# A nanobody against a DUF2190 family protein

The target is a DUF2190 family protein from an unclassified Ottowia, possibly a single domain of it: MSALIPTVAHRGARNAATIELLDDGPGQAAIHLYESAGGALLAVRKLKKPCGILNAAGQIALQQADEDDLIAAGGDAAHGELVSASGVSVGEGSVTDGAGSGVFKLVSGTTLIAGGVLRLVEPALLG

The starting binder is a nanobody: QVQLVESGGGLVQAGGTLKLSCAASGSTSGIAREAWYRQAPGKQRELVASINTAGTTYYADSVKGRFTISKDNAENTLYLRMNSLKPEDTAVYYCKAETVWDGLPDDYWGQGTQVTVSS

Structure prediction before any mutation:
Amino acid sequence: MSALIPTVAHRGARNAATIELLDDGPGQAAIHLYESAGGALLAVRKLKKPCGILNAAGQIALQQADEDDLIAAGGDAAHGELVSASGVSVGEGSVTDGAGSGVFKLVSGTTLIAGGVLRLVEPALLG
Amino acid sequence: QVQLVESGGGLVQAGGTLKLSCAASGSTSGIAREAWYRQAPGKQRELVASINTAGTTYYADSVKGRFTISKDNAENTLYLRMNSLKPEDTAVYYCKAETVWDGLPDDYWGQGTQVTVSS
């Protein structure tokens, strides 16, 4: 073995710091959805504050905001970015529908349609 | 709400260097990502490079290793340093800012600056 294997408690401590980082600022943390890593910004899904809660495994269960995020102009989302309450990029990952293996999984599939509602599949787990 | 003004374009010989600037003004605190695009005559506008608020960059394959995007946050100015220029880099170069306000994304574009690379 060449890598440290963290305990649940250690994973929880790292993920608690991530939640603190994401919530630091006057706004709300959010997920920014893009066509690709270099593609256009398509939509934003706001999170609550706190943006996440630790589960028993020490993972972050993201807390989606209660208000809907309407899609102004559609496109095919493939890349997501986790952005703090101060607008600072914290991390990135792939986007899929619920059947895929993406970091961010969308309820209604990855083809975003103007006037539609943007939601992640729950539980939306990080860490 | 965001105004973008490009400068630094011009005529340069192949192998040369140019540095483009894009000064941003207005409501700049909502900028989530900034980018350079280019459009050659008869072609679609294409992404050249982008940079996010953490400084993470992306480059099109055709410019990787030759171009460098950077941001001066104190001056609200985006840069593109272009080295080893080729005639195929000839295009109008546009600055883009992607903003997010209250969960609503929007795009702002500059008017463009011409880059011409002679062989």
């Amino acid at each position: 073995m060449s890598a440290l294997i963290p305990t649940v408690a250690h994973r929880g401590a790292r993920n608690a710091a991530t939640i603190e980082l994401l919530d630091d600022g006057p706004g709300q943390a959010a997920i920014h959805l893009y066509e690709s890593a270099g593609g256009a910004l398509l939509a934003v899904r706001k999170l609550k504050k706190p943006c996440g809660i630790l589960n028993a495994a020490g993972q972050i269960a993201l807390q989606q905001a209660d208000e809907d995020d309407l899609i102004a102009a559609g496109g095919d989302a493939a890349h997501g970015e986790l952005v703090s309450a101060s607008g600072v990029s914290v991390g990135e990952g792939s986007v899929t529908d619920g059947a895929g293996s993406g970091v961010f999984k969308l309820v209604s599939g990855t083809t975003l349609i103007a006037g539609g509602v943007l939601r992640l599949v729950e539980p939306a787990l990080l860490g | 709400q965001v105004q973008l003004v490009e400068s630094g374009g011009g005529l340069v010989q192949a192998g040369g260097t140019l540095k483009l600037s894009c000064a941003a003004s207005g409501s700049t605190s909502g900028i989530a990502r900034e980018a350079w695009y280019r459009q050659a005559p008869g072609k679609q506008r294409e992404l050249v490079a982008s940079i996010n608020t953490a400084g993470t960059t992306y480059y099109a394959d055709s410019v990787k290793g030759r171009f460098t995007i950077s941001k001066d946050n104190a001056e609200n100015t985006l840069y593109l340093r272009m080295n080893s220029l080729k005639p195929e880099d000839t295009a109008v170069y546009y600055c883009k800012a992607e903003t997010v306000w209250d969960g609503l994304p929007d795009d702002y574009w500059g008017q463009g600056t011409q880059v011409t690379v002679s062989s």

The site combines target strands bearing His32, Tyr34, Val44, Lys46, Glu81 and Glu92 with loops spanning Ser36 to Leu41 and Gly87 to Ser89. All three of the nanobody's binding loops (CDRs) reach it, as does its framework residue Leu47. Numbering is sequential along each chain, not by an antibody scheme, and mutations always refer to the binder. Every structure and effect on binding here is a computed estimate, not a measurement.

## CDR2 and the stem and tip of CDR3

Step 1, Asn52Asp/Thr99Gln, is likely a large setback. In the starting design, Asn52 of CDR2 hydrogen-bonds to target Glu81 and Ser89, while Thr99 of CDR3 grazes target Leu41. The variant cannot be placed reliably on the target. Aspartate would put a negative charge beside Glu81, a plausible cause, although the glutamine may also contribute.

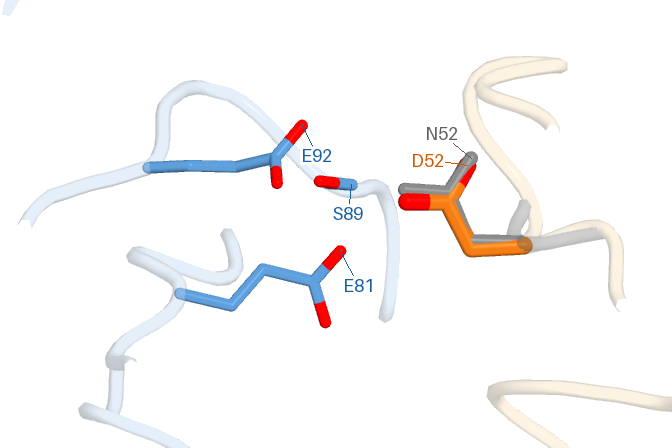
Asn52Asp laid onto the earlier design's pose near target Glu81, Ser89 and Glu92, with the old side chain gray, the new one orange and target residues blue. Throughout, dashed lines are the polar contacts of just the one model drawn; the discussion ignores those that don't recur across predictions.

If the binder undergoes Gly103Phe in step 2, its complex is predicted to form far less readily. Gly103, in CDR3, only brushes target Val44 and Lys46. With a ring there, no dependable binding mode emerges, and the contacts do not show why.

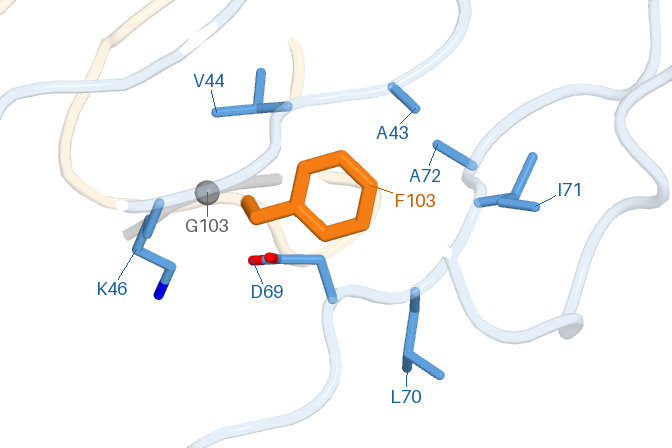
Gly103Phe with target Val44, Lys46 and Leu70.

For step 3, Glu98Asp, the predicted effect on binding is favorable. Glu98, at the base of CDR3, lies against target Leu41 and hydrogen-bonds to its backbone. The shorter aspartate keeps the charge and the packing but loses the hydrogen bond, so the contacts do not explain the gain. This variant becomes the running best.

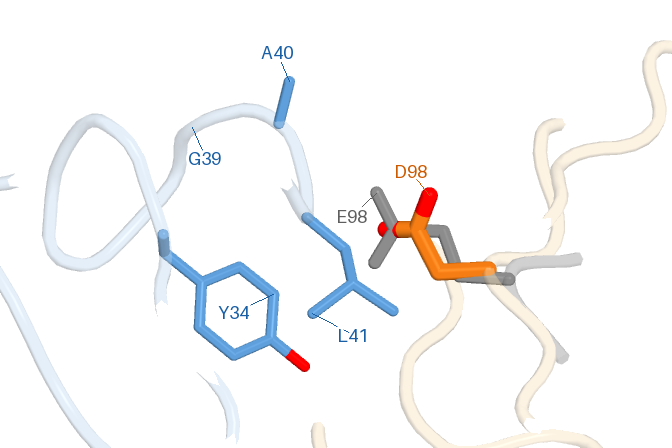
Glu98Asp with target Tyr34, Gly39, Ala40 and Leu41.

In step 4, Tyr58Glu/Asp98Glu, modelled target engagement falls far below that of the running best. Tyr58 of CDR2 rests on target Ala37 and Gly38, and Asp98 on target Leu41, but the variant has no well-defined placement. Since the starting design accommodates Glu98, suspicion falls on exchanging a flat ring for a charged side chain against these small, nonpolar residues.

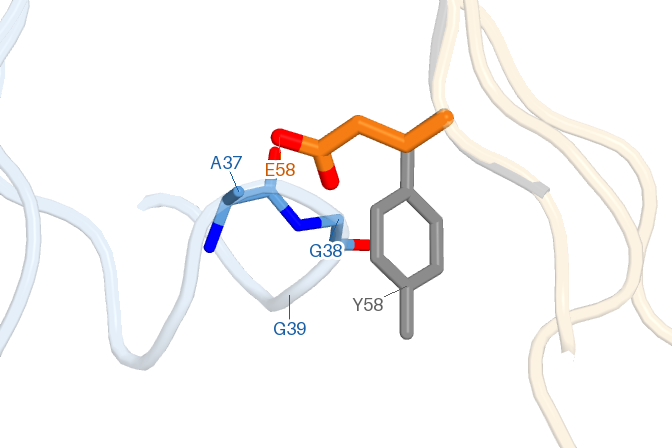
Tyr58Glu laid onto the earlier design's pose beside target Ala37, Gly38 and Gly39.

## CDR1 and its neighbors

With Ala32His/Thr99Ile in step 5, the binder's predicted hold loosens sharply. Ala32 of CDR1 lightly touches target His32 and Tyr34, and Thr99 just reaches target Leu41. Both replacements are bulkier, and the model finds no convincing complex. Crowding at either position is a possible reason.

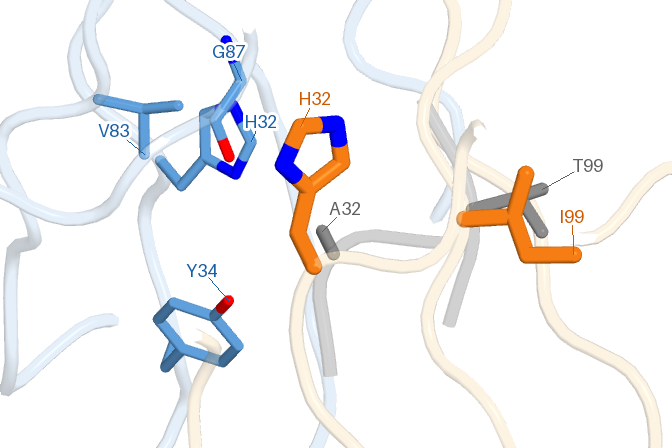
Ala32His/Thr99Ile with target His32, Tyr34, Val83 and Gly87.

The step 6 variant, Gly103Lys, behaves in the model as a severely compromised binder. Where glycine skims target Val44, lysine lies against target Lys46. The two positive charges are close, and their repulsion probably outweighs the added packing.

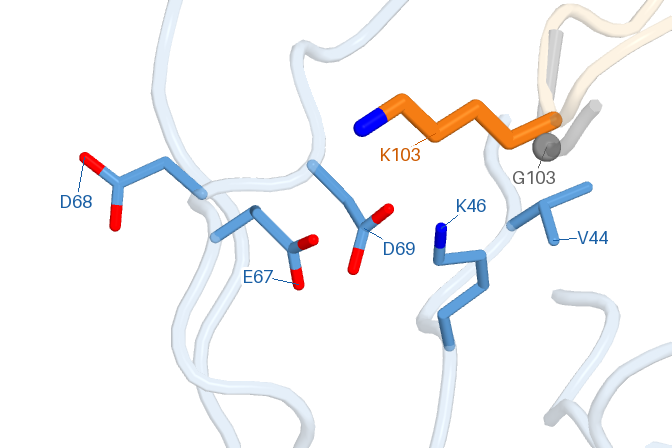
Gly103Lys with target Val44, Lys46 and Asp69.

Step 7, Arg33Leu/Leu104Thr, is likely a major setback. In the running best, Arg33 of CDR1 lies against target Tyr34, hydrogen-bonds to the backbone of target Ala37 and forms a salt bridge with target Glu81. Leu104 of CDR3 makes no lasting contact. The variant's position on the target is unresolved, plausibly because leucine can supply neither of arginine's polar interactions.

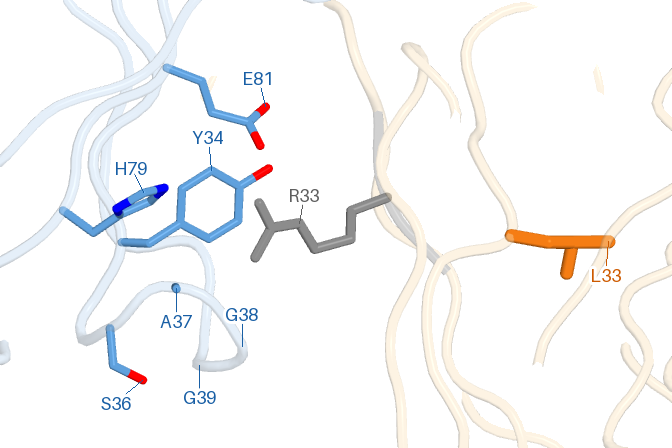
Arg33Leu laid onto the earlier design's pose among target Tyr34, Ala37 and Glu81.

If the binder undergoes Asn52Thr/Gly103Glu/Leu104Tyr in step 8, the complex is expected to form much less readily. Again no reliable arrangement appears. Threonine may be too short to reproduce Asn52's hydrogen bonds to target Glu81 and Ser89, but the simultaneous CDR3 changes prevent assigning blame. A negative charge at 103, although complementary to target Lys46, does not rescue this combination.

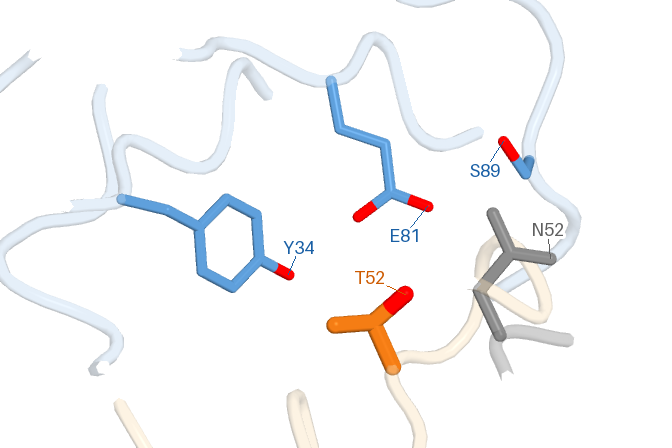
Asn52Thr with target Tyr34, Glu81 and Ser89.

For step 9, Gly30Ile, the computed effect on binding is roughly neutral. Neither residue at this CDR1 position touches the target consistently, which fits the outcome. The running best still carries only Glu98Asp.

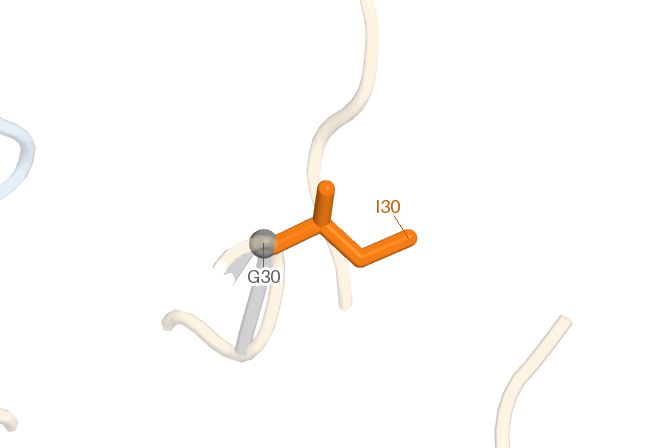
Gly30Ile, with no target residue close enough to be drawn.

## The CDR3 loop and the rim of the site

In step 10, Gly30Ile/Gly103Phe/Asp107Glu, predicted engagement improves on the running best. Phe103 now spreads across target Gln28, Ala30, Val44 and Lys46, where glycine only grazed Val44. An aromatic ring suits such a patch of small nonpolar groups and the hydrocarbon stems of longer side chains. Ile30 and Glu107 make no persistent contact, while binder Ser50 gains a hydrogen bond to the backbone of target Gly38.

The same phenylalanine fares badly in step 2, so its value appears to depend on context: Asp98, Ile30 or Glu107 may help the loops accommodate it. All three new mutations are carried forward.

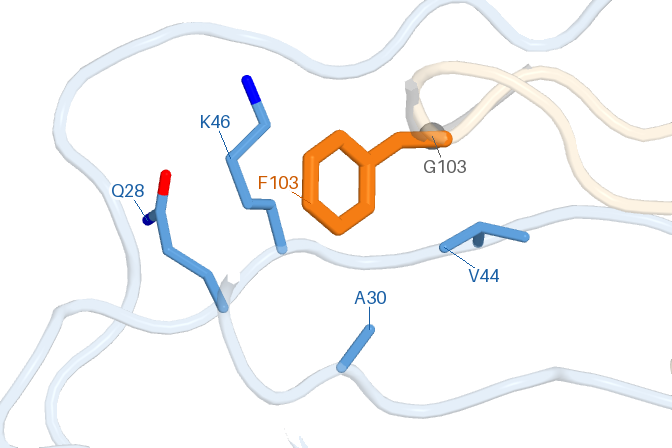
Gly103Phe with target Gln28, Ala30, Val44 and Lys46.

With Arg33Asn/Thr99Trp/Val100Asn in step 11, the modelled hold weakens drastically, leaving no trustworthy complex. Asparagine lacks the reach and charge that Arg33 offers target Glu81. At 100, a polar amide replaces the valine nestled against target His32 and Val44, and tryptophan adds considerable bulk at 99, near target Leu41. Any of these could be responsible.

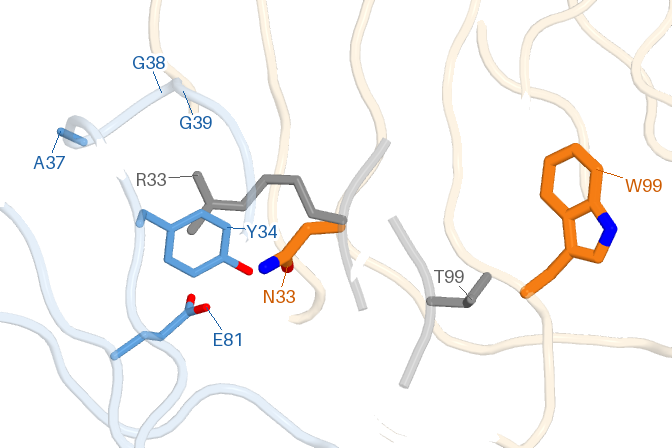
Arg33Asn/Thr99Trp laid onto the earlier design's pose, with target Tyr34, Ala37, Gly38 and Glu81.

The step 12 variant, Phe103Gly/Leu104Thr/Asp106Gly, is computed to be a weaker binder. Glycine retains only glancing contact with target Val44 and Lys46, and positions 104 and 106 stay clear of the target. Binder Arg33 loses its salt bridge and Ser50 its hydrogen bond. New contacts, including a salt bridge from binder Asp102 to target Lys46, apparently do not compensate. The result is consistent with a useful ring at 103, without isolating it.

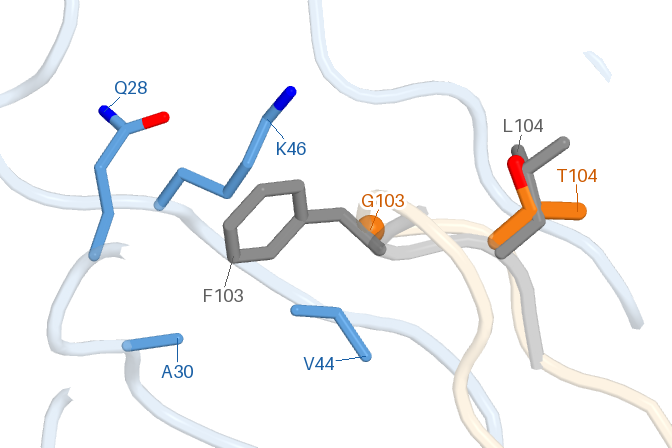
Phe103Gly/Leu104Thr with target Gln28, Ala30, Val44 and Lys46.

## The CDR2 face and adjoining positions

Step 13, Thr53Ser/Trp101Glu, is likely an improvement. Serine in CDR2 keeps threonine's hydrogen bonds to the backbone of target Gly87 and Ser89, and neither residue at 101 in CDR3 contacts the target steadily. Elsewhere in the binder, Ile30 now meets target Gly87, Arg33 bonds to the backbone of target Gly39, and Asn52 settles against target Glu81 while losing its bond to Ser89. Removing a methyl group may allow closer seating, but the two mutations cannot be separated. Both join the running best.

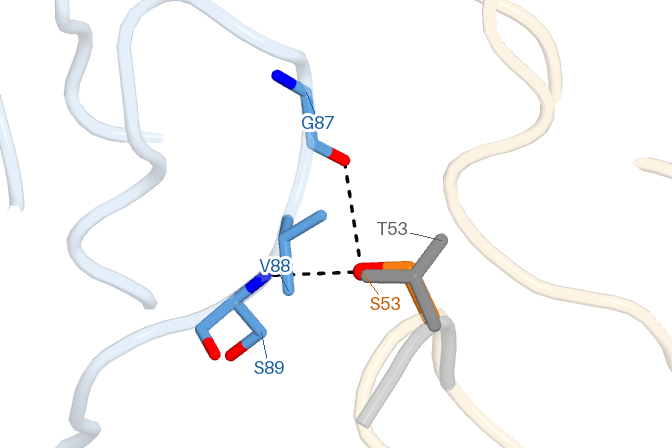
Thr53Ser with target Gly87, Val88 and Ser89.

If the binder undergoes Tyr58Val in step 14, the complex is predicted to form less readily. Valine still touches target Ala37 and Gly38, but cannot make the hydrogen bond that Tyr58 now forms with target Glu92. Binder Ser50 also loses its bond to target Gly38. Tyrosine's combination of a broad ring and a distant hydroxyl therefore seems to matter.

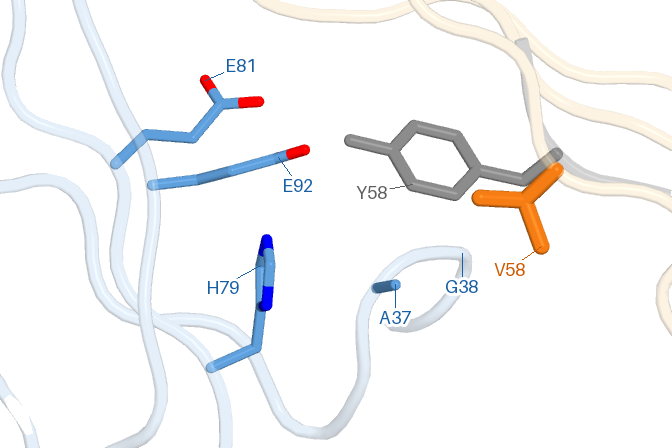
Tyr58Val with target Ala37, Gly38 and Glu92.

For step 15, Ala32Ser/Arg33Lys/Asn52Arg, the expected effect on binding is unfavorable. Ser32, like alanine, makes only marginal contact. Lys33 stays against target Tyr34 and bonds to the target backbone at Gly38 and Gly39, but gives up Glu81. Arg52 takes over that salt bridge and also reaches target Glu92. Meanwhile binder Ser53 loses its backbone hydrogen bonds and Ile30 leaves target Gly87, suggesting that the new charge pairs come at the cost of fit along this target loop.

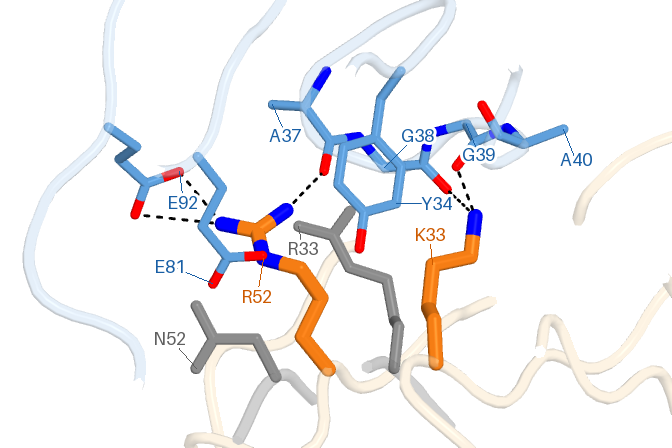
Arg33Lys/Asn52Arg with target Tyr34, Ala37, Glu81 and Glu92.

In step 16, Ala32Val/Arg33Lys/Ser50Gly, modelled engagement is reduced. Val32 makes firmer contact than alanine with target His32, and Lys33 preserves the salt bridge to target Glu81. However, arginine's hydrogen bonds to the backbone of target Ala37 and Gly39 disappear, as does Ser50's to target Gly38. In neither lysine variant does the amine serve both the backbone and Glu81, as arginine's branched tip does.

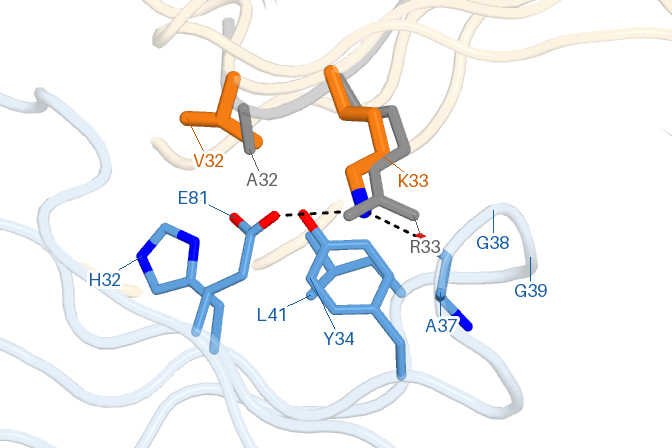
Arg33Lys/Ala32Val with target His32, Tyr34, Gly39 and Glu81.

## The CDR3 tip

With Phe103Leu in step 17, the predicted hold loosens. Leucine remains against target Val44 and Lys46 but does not reach target Gln28 or Ala30. As a single mutation, this suggests that in the present background the ring's breadth matters beyond hydrophobicity alone.

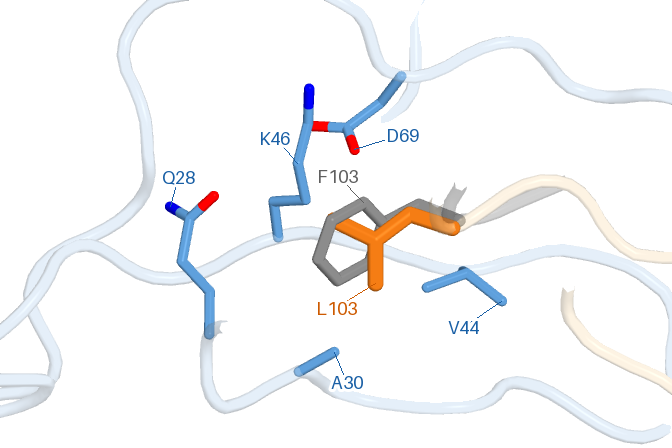
Phe103Leu with target Gln28, Ala30, Val44 and Lys46.

## The whole interface

The best design is that of step 13, carrying Gly30Ile/Thr53Ser/Glu98Asp/Trp101Glu/Gly103Phe/Asp107Glu. It is predicted to bind far better than the start, with a confidently modelled interface.

Its sequence is: QVQLVESGGGLVQAGGTLKLSCAASGSTSIIAREAWYRQAPGKQRELVASINSAGTTYYADSVKGRFTISKDNAENTLYLRMNSLKPEDTAVYYCKADTVEDFLPDEYWGQGTQVTVSS

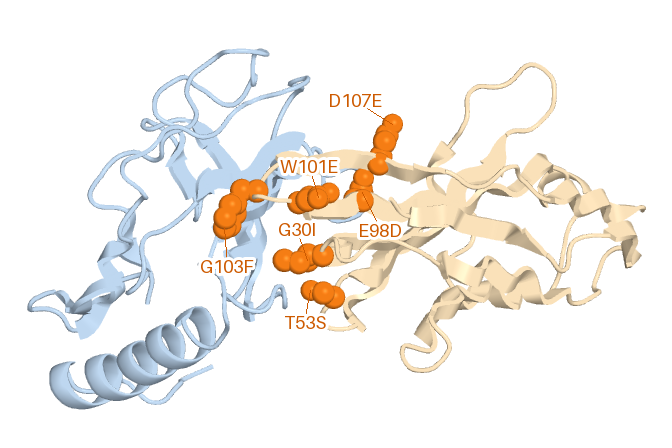
The final complex, with the target pale blue, the binder pale orange and side chains that differ from the start as orange spheres.

The predictions favor a polar center built on binder Arg33, which links target Tyr34, Glu81 and the Ala37 to Gly39 backbone. Around it they favor a neutral amide at 52 for target Glu81, small hydroxyl side chains at 50 and 53 for exposed target backbone, and tyrosine at 58 to cover target Ala37 and Gly38 while reaching Glu92. In CDR3 they favor the short Asp98 beside target Leu41, nonpolar Val100 against target Val44 and, given the accompanying mutations, phenylalanine at 103 across the patch from target Gln28 to Lys46.

The clearest things to avoid are a positive charge at 103 and shrinking Tyr58 or an already seated Phe103. Replacing Arg33 or Asn52, or enlarging Ala32 or Thr99, also accompanies weaker predicted binding every time, although those changes appear only in combinations.